Researcher: This site mixes exposed hydrophobic side chains with many acidic ones, mostly on loops and strands. A binder has to cover the greasy patches without burying charges unpaired. The target is an immunity MXAN-0049 domain-containing protein from Gammaproteobacteria, and the binder is a 64-residue helical miniprotein.

Target: MSDYYFAREIIDTPFYDFPDELSDAVPANIFSYPNQPVPLIKIFGPLEDYNLVDIFLIPSLSIEFDLFESMSLGDIFGVNWVDIILFDKGNNYYKMLQLCNEVKAIDRNNSDFEFYDEFEGGEFISGMNKLIVDEKLIDSVELSKRLIFRDPGWREKIFYHESIVKKIMASNVKGIEFFSVDGYSEFLNV

Starting binder: DYVFILKVAEFLERDLPEFPSVKELIEFAKEIYKEFRKIDPKGALYLKKIFRRAIKTYKENYGN

In silico complex, binder last:
Amino acid sequence: MSDYYFAREIIDTPFYDFPDELSDAVPANIFSYPNQPVPLIKIFGPLEDYNLVDIFLIPSLSIEFDLFESMSLGDIFGVNWVDIILFDKGNNYYKMLQLCNEVKAIDRNNSDFEFYDEFEGGEFISGMNKLIVDEKLIDSVELSKRLIFRDPGWREKIFYHESIVKKIMASNVKGIEFFSVDGYSEFLNV
Amino acid sequence: DYVFILKVAEFLERDLPEFPSVKELIEFAKEIYKEFRKIDPKGALYLKKIFRRAIKTYKENYGN
């Protein structure tokens, strides 16, 4: 029904993050990194017996460099691809999504969700039990400006338009899958 | 930082079979995630990944 998908990891890998000296700079300065490629390091992970994946999602969607170049994603509104060097099983190069595009997409009247009970706006979703998208809100935005986005009230999930999903999945990529956003429920859609 | 996240991972590795049902495991995950997300929204993503793995393991080995 919806043209949008969420991504999820399907292969267990270590948890990666920026080194401590960079972690505040990256979130605060979405479009500017002091030095590229930006390092990612292994933070923790239970197993030595694993292979690197083509695509991982945390801290942000990261695609192996050669694979990324072959996808020919082009310019995407509100998207910047950051050069990453991953220090795990040698030096590995990725392109990481830096996303500054927000589109209101959630039908708050018909979705079943929880929100922060703190007085900090009361508008931010703390848990999603059943996602219903608002097709009128989505359709009011030109397609070229809603290919990849976050809802401003629920930023943990990235909405990917099917045209982008097709380009990413055109190769036999390893590490992730995409699933429809319709009816999404946290922890039930594992 | 990552201390709490690792403690949750250790607890789940040790005590996963002690959950009476996948429903109770999911309710545990939601409660912990909701509270931790208030403190460390970025760290909560790692915690969610740990819970997702644990729920998958539980369904495969202990419950339907």

Modeller: The structures and every rise or fall in binding are computed predictions, with no measurement to confirm them. Each design is compared with the parent sequence, meaning the best one so far.

Researcher: On binder helix 3, K49 forms a salt bridge with target E9 and lies against target F15 and I58. If the binder carried K49R, would it bind more strongly?

Modeller: No, binding is predicted to weaken, so K49 stays. The design has no reliable pose from which to read contacts. Arginine keeps the charge, so its broader, longer end may simply fit poorly here.

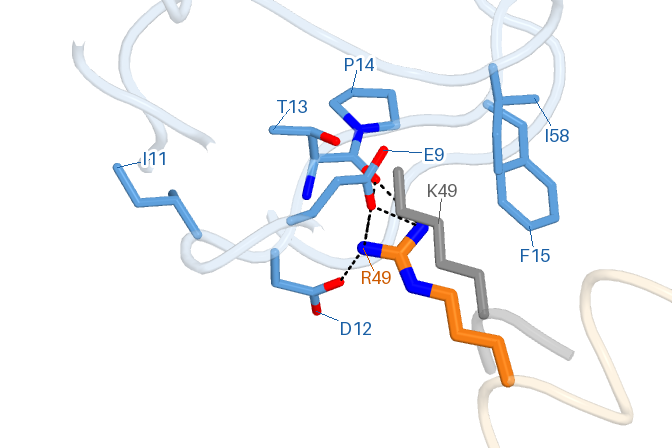
K49R beside target E9, F15 and I58, with the old side chain gray, the new one orange and target residues blue. Here and below, any dashes link polar atoms that lie close in one sampled model; a bond that most other predictions lack is treated as absent in the text.

Researcher: Binder R52, on the same helix, hydrogen-bonds to the backbone of target E9. What's the effect of R52L?

Modeller: Negative, by prediction, and the mutation is dropped. No dependable bound arrangement emerges. Leucine's side chain cannot donate that hydrogen bond, which may be part of the cost.

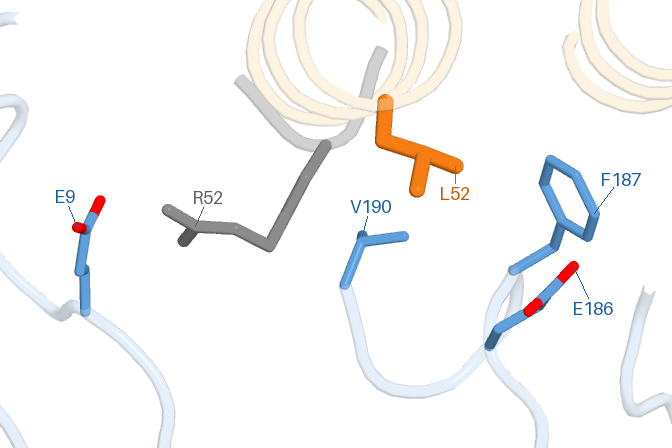
R52L with target E9, F187 and V190.

Researcher: On binder helix 2, R37 pairs with target E156 and hydrogen-bonds to target Y116 and the backbone of I125 and S126. R37K: keep or toss?

Modeller: Keep; predicted binding improves, and R37K enters the parent sequence. Lysine retains the E156 salt bridge and the S126 backbone bond. Binder K34 gains a backbone hydrogen bond to target Y116 and contact with S126, and binder Y33 settles against target E156, although binder K48 loses its salt bridges to target E156 and E186. The slimmer cation may let helix 2 seat better.

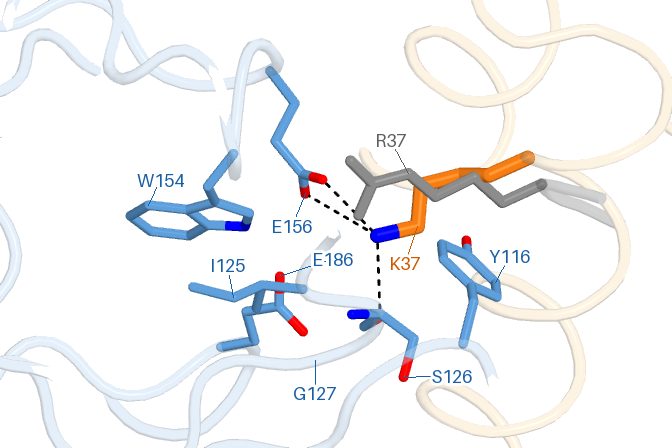
R37K among target Y116, S126, E156 and E186.

Researcher: Binder I50, on helix 3, rests on target F15. Rank I50V against the parent sequence: which binds more strongly?

Modeller: The parent, by a wide predicted margin. Valine still touches F15, but on binder helix 1, Y2 loses contact with target I43 and F44, and L6 with F44. Removing a little bulk may shift how the whole bundle sits.

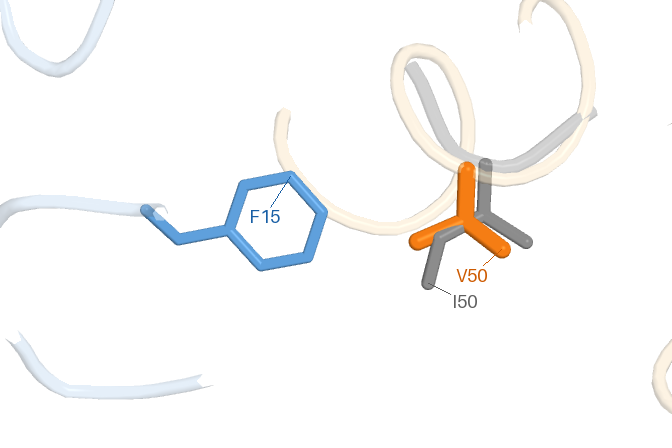
I50V next to target F15.

Researcher: In the current parent, binder R52 lies against target R8, despite their like charges, and hydrogen-bonds to the backbone of target V190. Would R52E strengthen binding?

Modeller: No, it is expected to weaken instead, so R52 remains. Glutamate touches target F187 and V190 without pairing with R8, and binder Y2 and L6 again lose their hydrophobic contacts. Like leucine, it cannot donate a side-chain hydrogen bond to the target backbone, which may matter more than relieving repulsion.

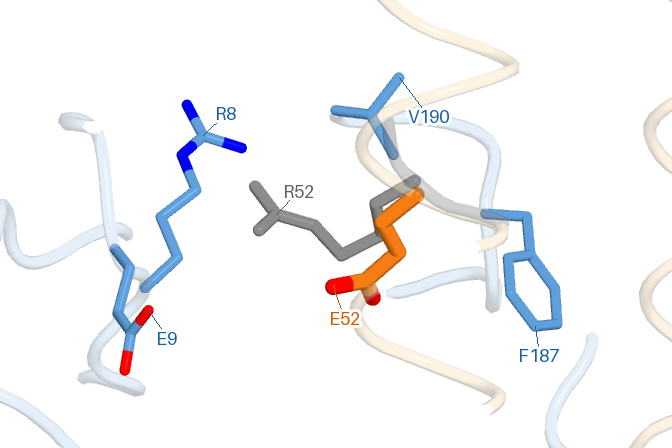
R52E with target R8, F187 and V190.

Researcher: Binder Y33, on helix 2, hydrogen-bonds to target E156 and presses against it and target F187. What does Y33H do to binding?

Modeller: Negative, and strongly so in the prediction. Y33 stays. The variant cannot be placed with confidence, so I can only infer that the smaller, more polar ring lacks tyrosine's reach and packing surface.

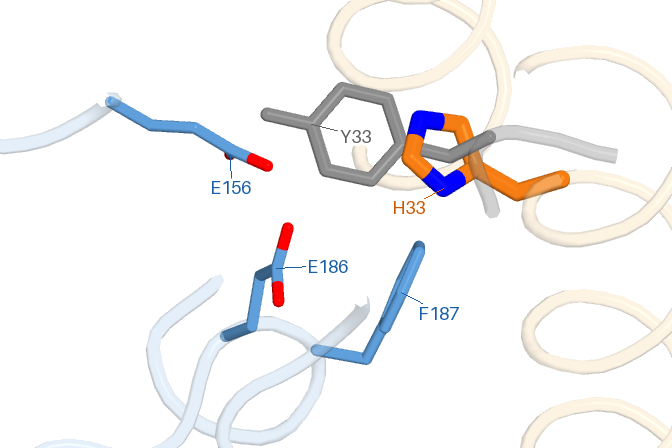
Y33H near target E156, E186 and F187.

Researcher: Binder K48, on helix 3, hydrogen-bonds to target Y184, touches F187 and sits close to the target's K157. K48E: keep or toss?

Modeller: Keep; modelled binding improves, so the parent sequence now carries R37K/K48E. Glutamate gives up the Y184 bond but forms a salt bridge with K157 and still touches F187. Binder K37 gains a salt bridge to target E186, while binder Y33 trades its contacts with target E156 for packing against E186. Turning repulsion into attraction is the likely benefit: even an acidic site can have a positive spot.

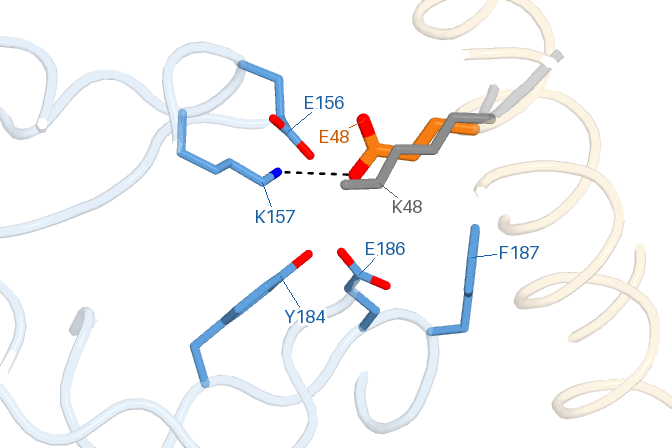
K48E among target K157, Y184 and F187.

Researcher: Binder Y33 now lies against target E186 and F187, with no hydrogen bond to the target. Which ranks higher for binding, Y33F or the parent sequence?

Modeller: The parent is predicted to bind far more strongly. Phenylalanine keeps the same neighbours, yet binder Y2 loses target D17 and I43, and binder L6 loses target F44. The local contacts don't explain this. Together with histidine's result, it suggests that the whole tyrosine matters, hydroxyl included.

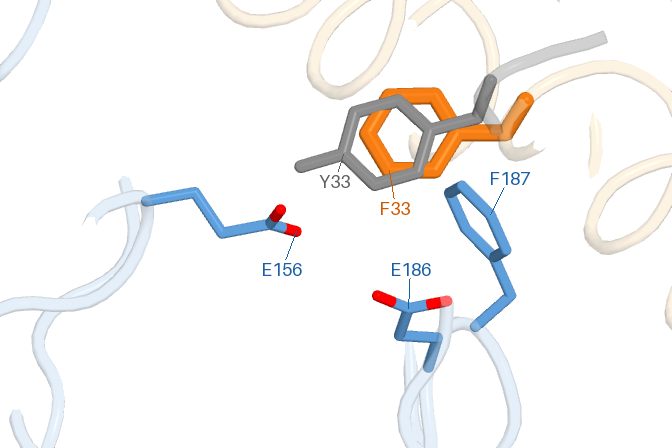
Y33F with target E156, E186 and F187.

Researcher: Binder R53, on helix 3, now touches only target I11. If the binder carried R53Q, would binding get stronger?

Modeller: No, computed binding falls sharply, and R53 is retained. Glutamine keeps the I11 contact and adds a hydrogen bond to target D12, but binder E48 loses its salt bridge to target K157, and binder K49 comes away from I11. Those losses, or the removal of a positive charge near an acidic loop, may outweigh the new bond.

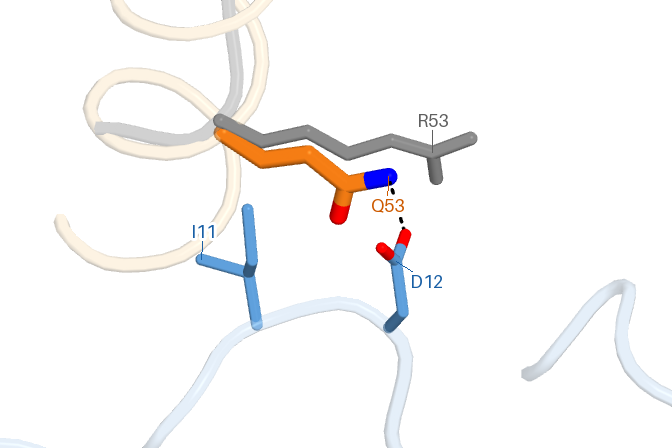
R53Q beside target I11 and D12.

Researcher: Further along helix 3, binder I55 nestles against target F187 and V190. What's the verdict on I55F?

Modeller: Negative. The predicted loss is large, so I55 stays. The design finds no convincing pose; a rigid aromatic ring is probably too bulky for the space isoleucine fills.

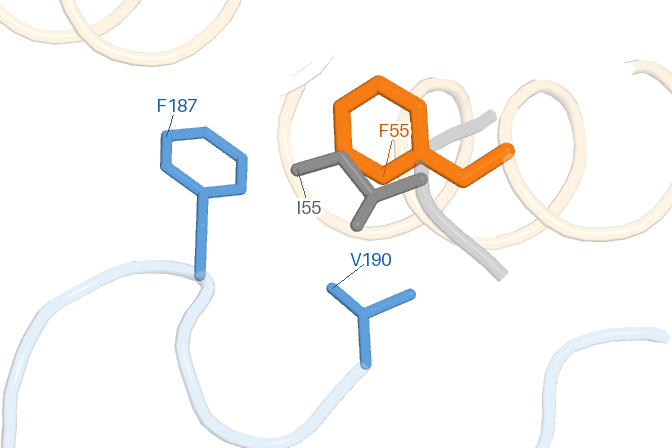
I55F with target F187 and V190.

Researcher: Binder L45, earlier in that helix, contacts target I58. Keep or toss L45I?

Modeller: Toss; predicted binding worsens greatly. Isoleucine still meets I58, but on helix 2, binder K34 loses its backbone bond to target Y116 and binder K38 its salt bridge to target E118. Branching closer to the backbone may disturb how the helices sit together, even with size unchanged.

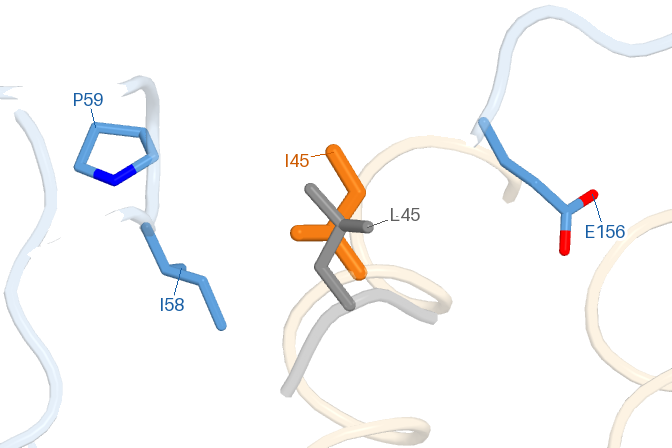
L45I near target I58 and P59.

Researcher: Binder K49 now pairs with target E9, hydrogen-bonds to the side chain and backbone of target T13, and runs along target I11, F15 and I58. How does K49Y rank against the parent sequence?

Modeller: The parent is much stronger in the prediction, and it stands. Tyrosine still touches E9, F15 and I58, and hydrogen-bonds to target D12 and the I11 backbone. However, the E9 salt bridge and T13 bonds disappear, as does the pairing of binder E48 with target K157. A neutral ring seems a poor substitute for lysine's compact charged tip.

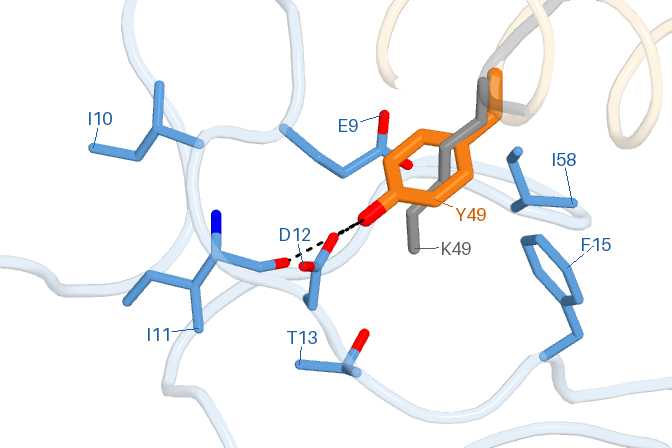
K49Y among target E9, I11, D12, T13 and F15.

Researcher: Starting from that same lysine, held by target E9 and T13, would K49E make binding stronger?

Modeller: No, it is predicted to weaken, and K49 stays. Glutamate keeps contact with target F15 and I58 but brings negative charge close to target E9 and D12. Binder R53 picks up a salt bridge to E9, while helix 1 loses contacts. Repulsion probably contributes, though arginine's result suggests that shape matters here as well as charge.

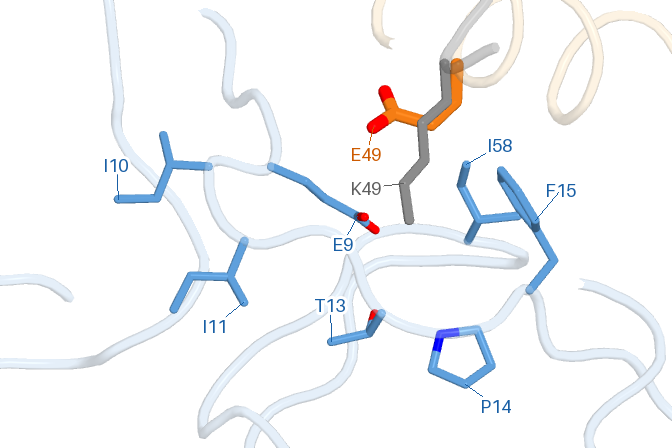
K49E with target E9, T13, F15 and I58.

Researcher: Binder E48 pairs with target K157 and leans on target F187. What's the effect of E48L?

Modeller: Negative, with a large computed loss, so the parent is unchanged. There is no trustworthy pose. Leucine could in principle cover F187, but it cannot pair with K157, which is a plausible cause.

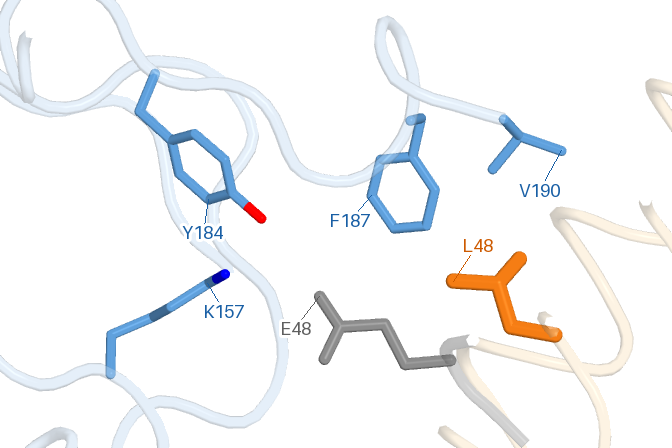
E48L near target K157, Y184 and F187.

Researcher: E48D keeps the charge at that position beside target K157 and F187. Keep or toss?

Modeller: Toss; binding is predicted to be far worse. Aspartate makes no lasting contact with the target, and binder K38 loses its salt bridge to target E118. Being one methylene shorter, it probably cannot reach glutamate's partners.

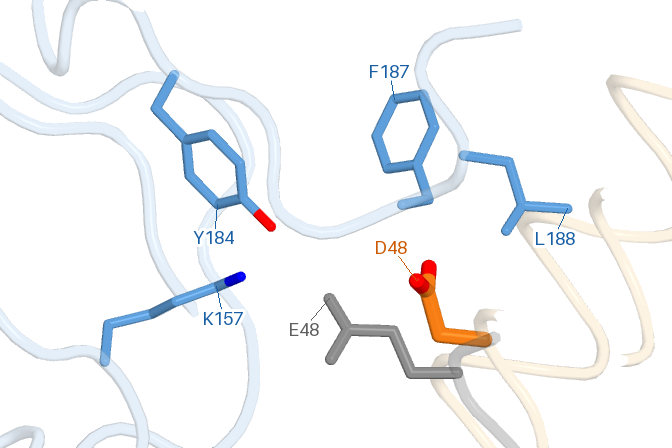
E48D with target K157, Y184 and F187.

Researcher: Which design is best overall?

Modeller: R37K/K48E, which has a confidently modelled interface and is predicted to bind far better than the starting binder.

Final sequence: DYVFILKVAEFLERDLPEFPSVKELIEFAKEIYKEFKKIDPKGALYLEKIFRRAIKTYKENYGN

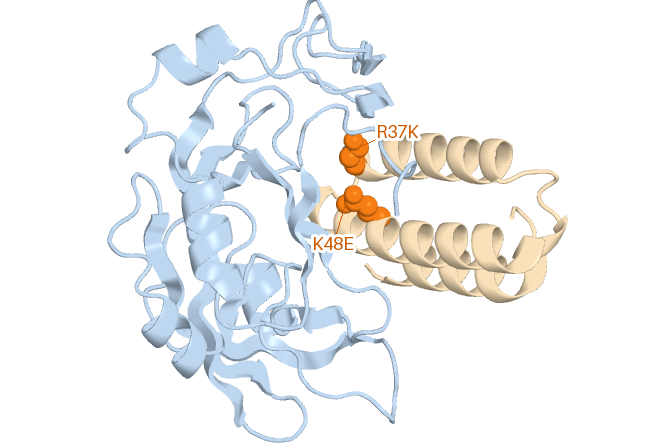
The whole final complex, with the target pale blue, the binder pale orange and the side chains changed by R37K/K48E as orange spheres.

Researcher: So what does this target want from a binder?

Modeller: The predictions favor closely fitted cover for its hydrophobic patches. Binder I26, A29, Y33, F51 and I55 surround target F187. Binder L45, Y46 and I50 cover the patch formed by target F15 and I58, and binder Y2 and L6 reach target F44. Of these, only positions 33, 45, 50 and 55 are probed by mutation, and they favor tyrosine, leucine, isoleucine and isoleucine respectively.

Around those patches, the predictions favor charges matched in both sign and reach: lysine at binder 37 for target E156 and E186, glutamate at 48 for target K157, and lysine at 49 for target E9 and T13. Arginine is favored at binder 52 and 53, beside the target's E9 backbone and I11. They argue against acids at binder 49 or 52, a shorter or nonpolar side chain at 48, and a bulky ring at 49 or 55. Avoid assuming that a conservative swap is harmless, since it can keep its own contacts while the model loses others across the interface.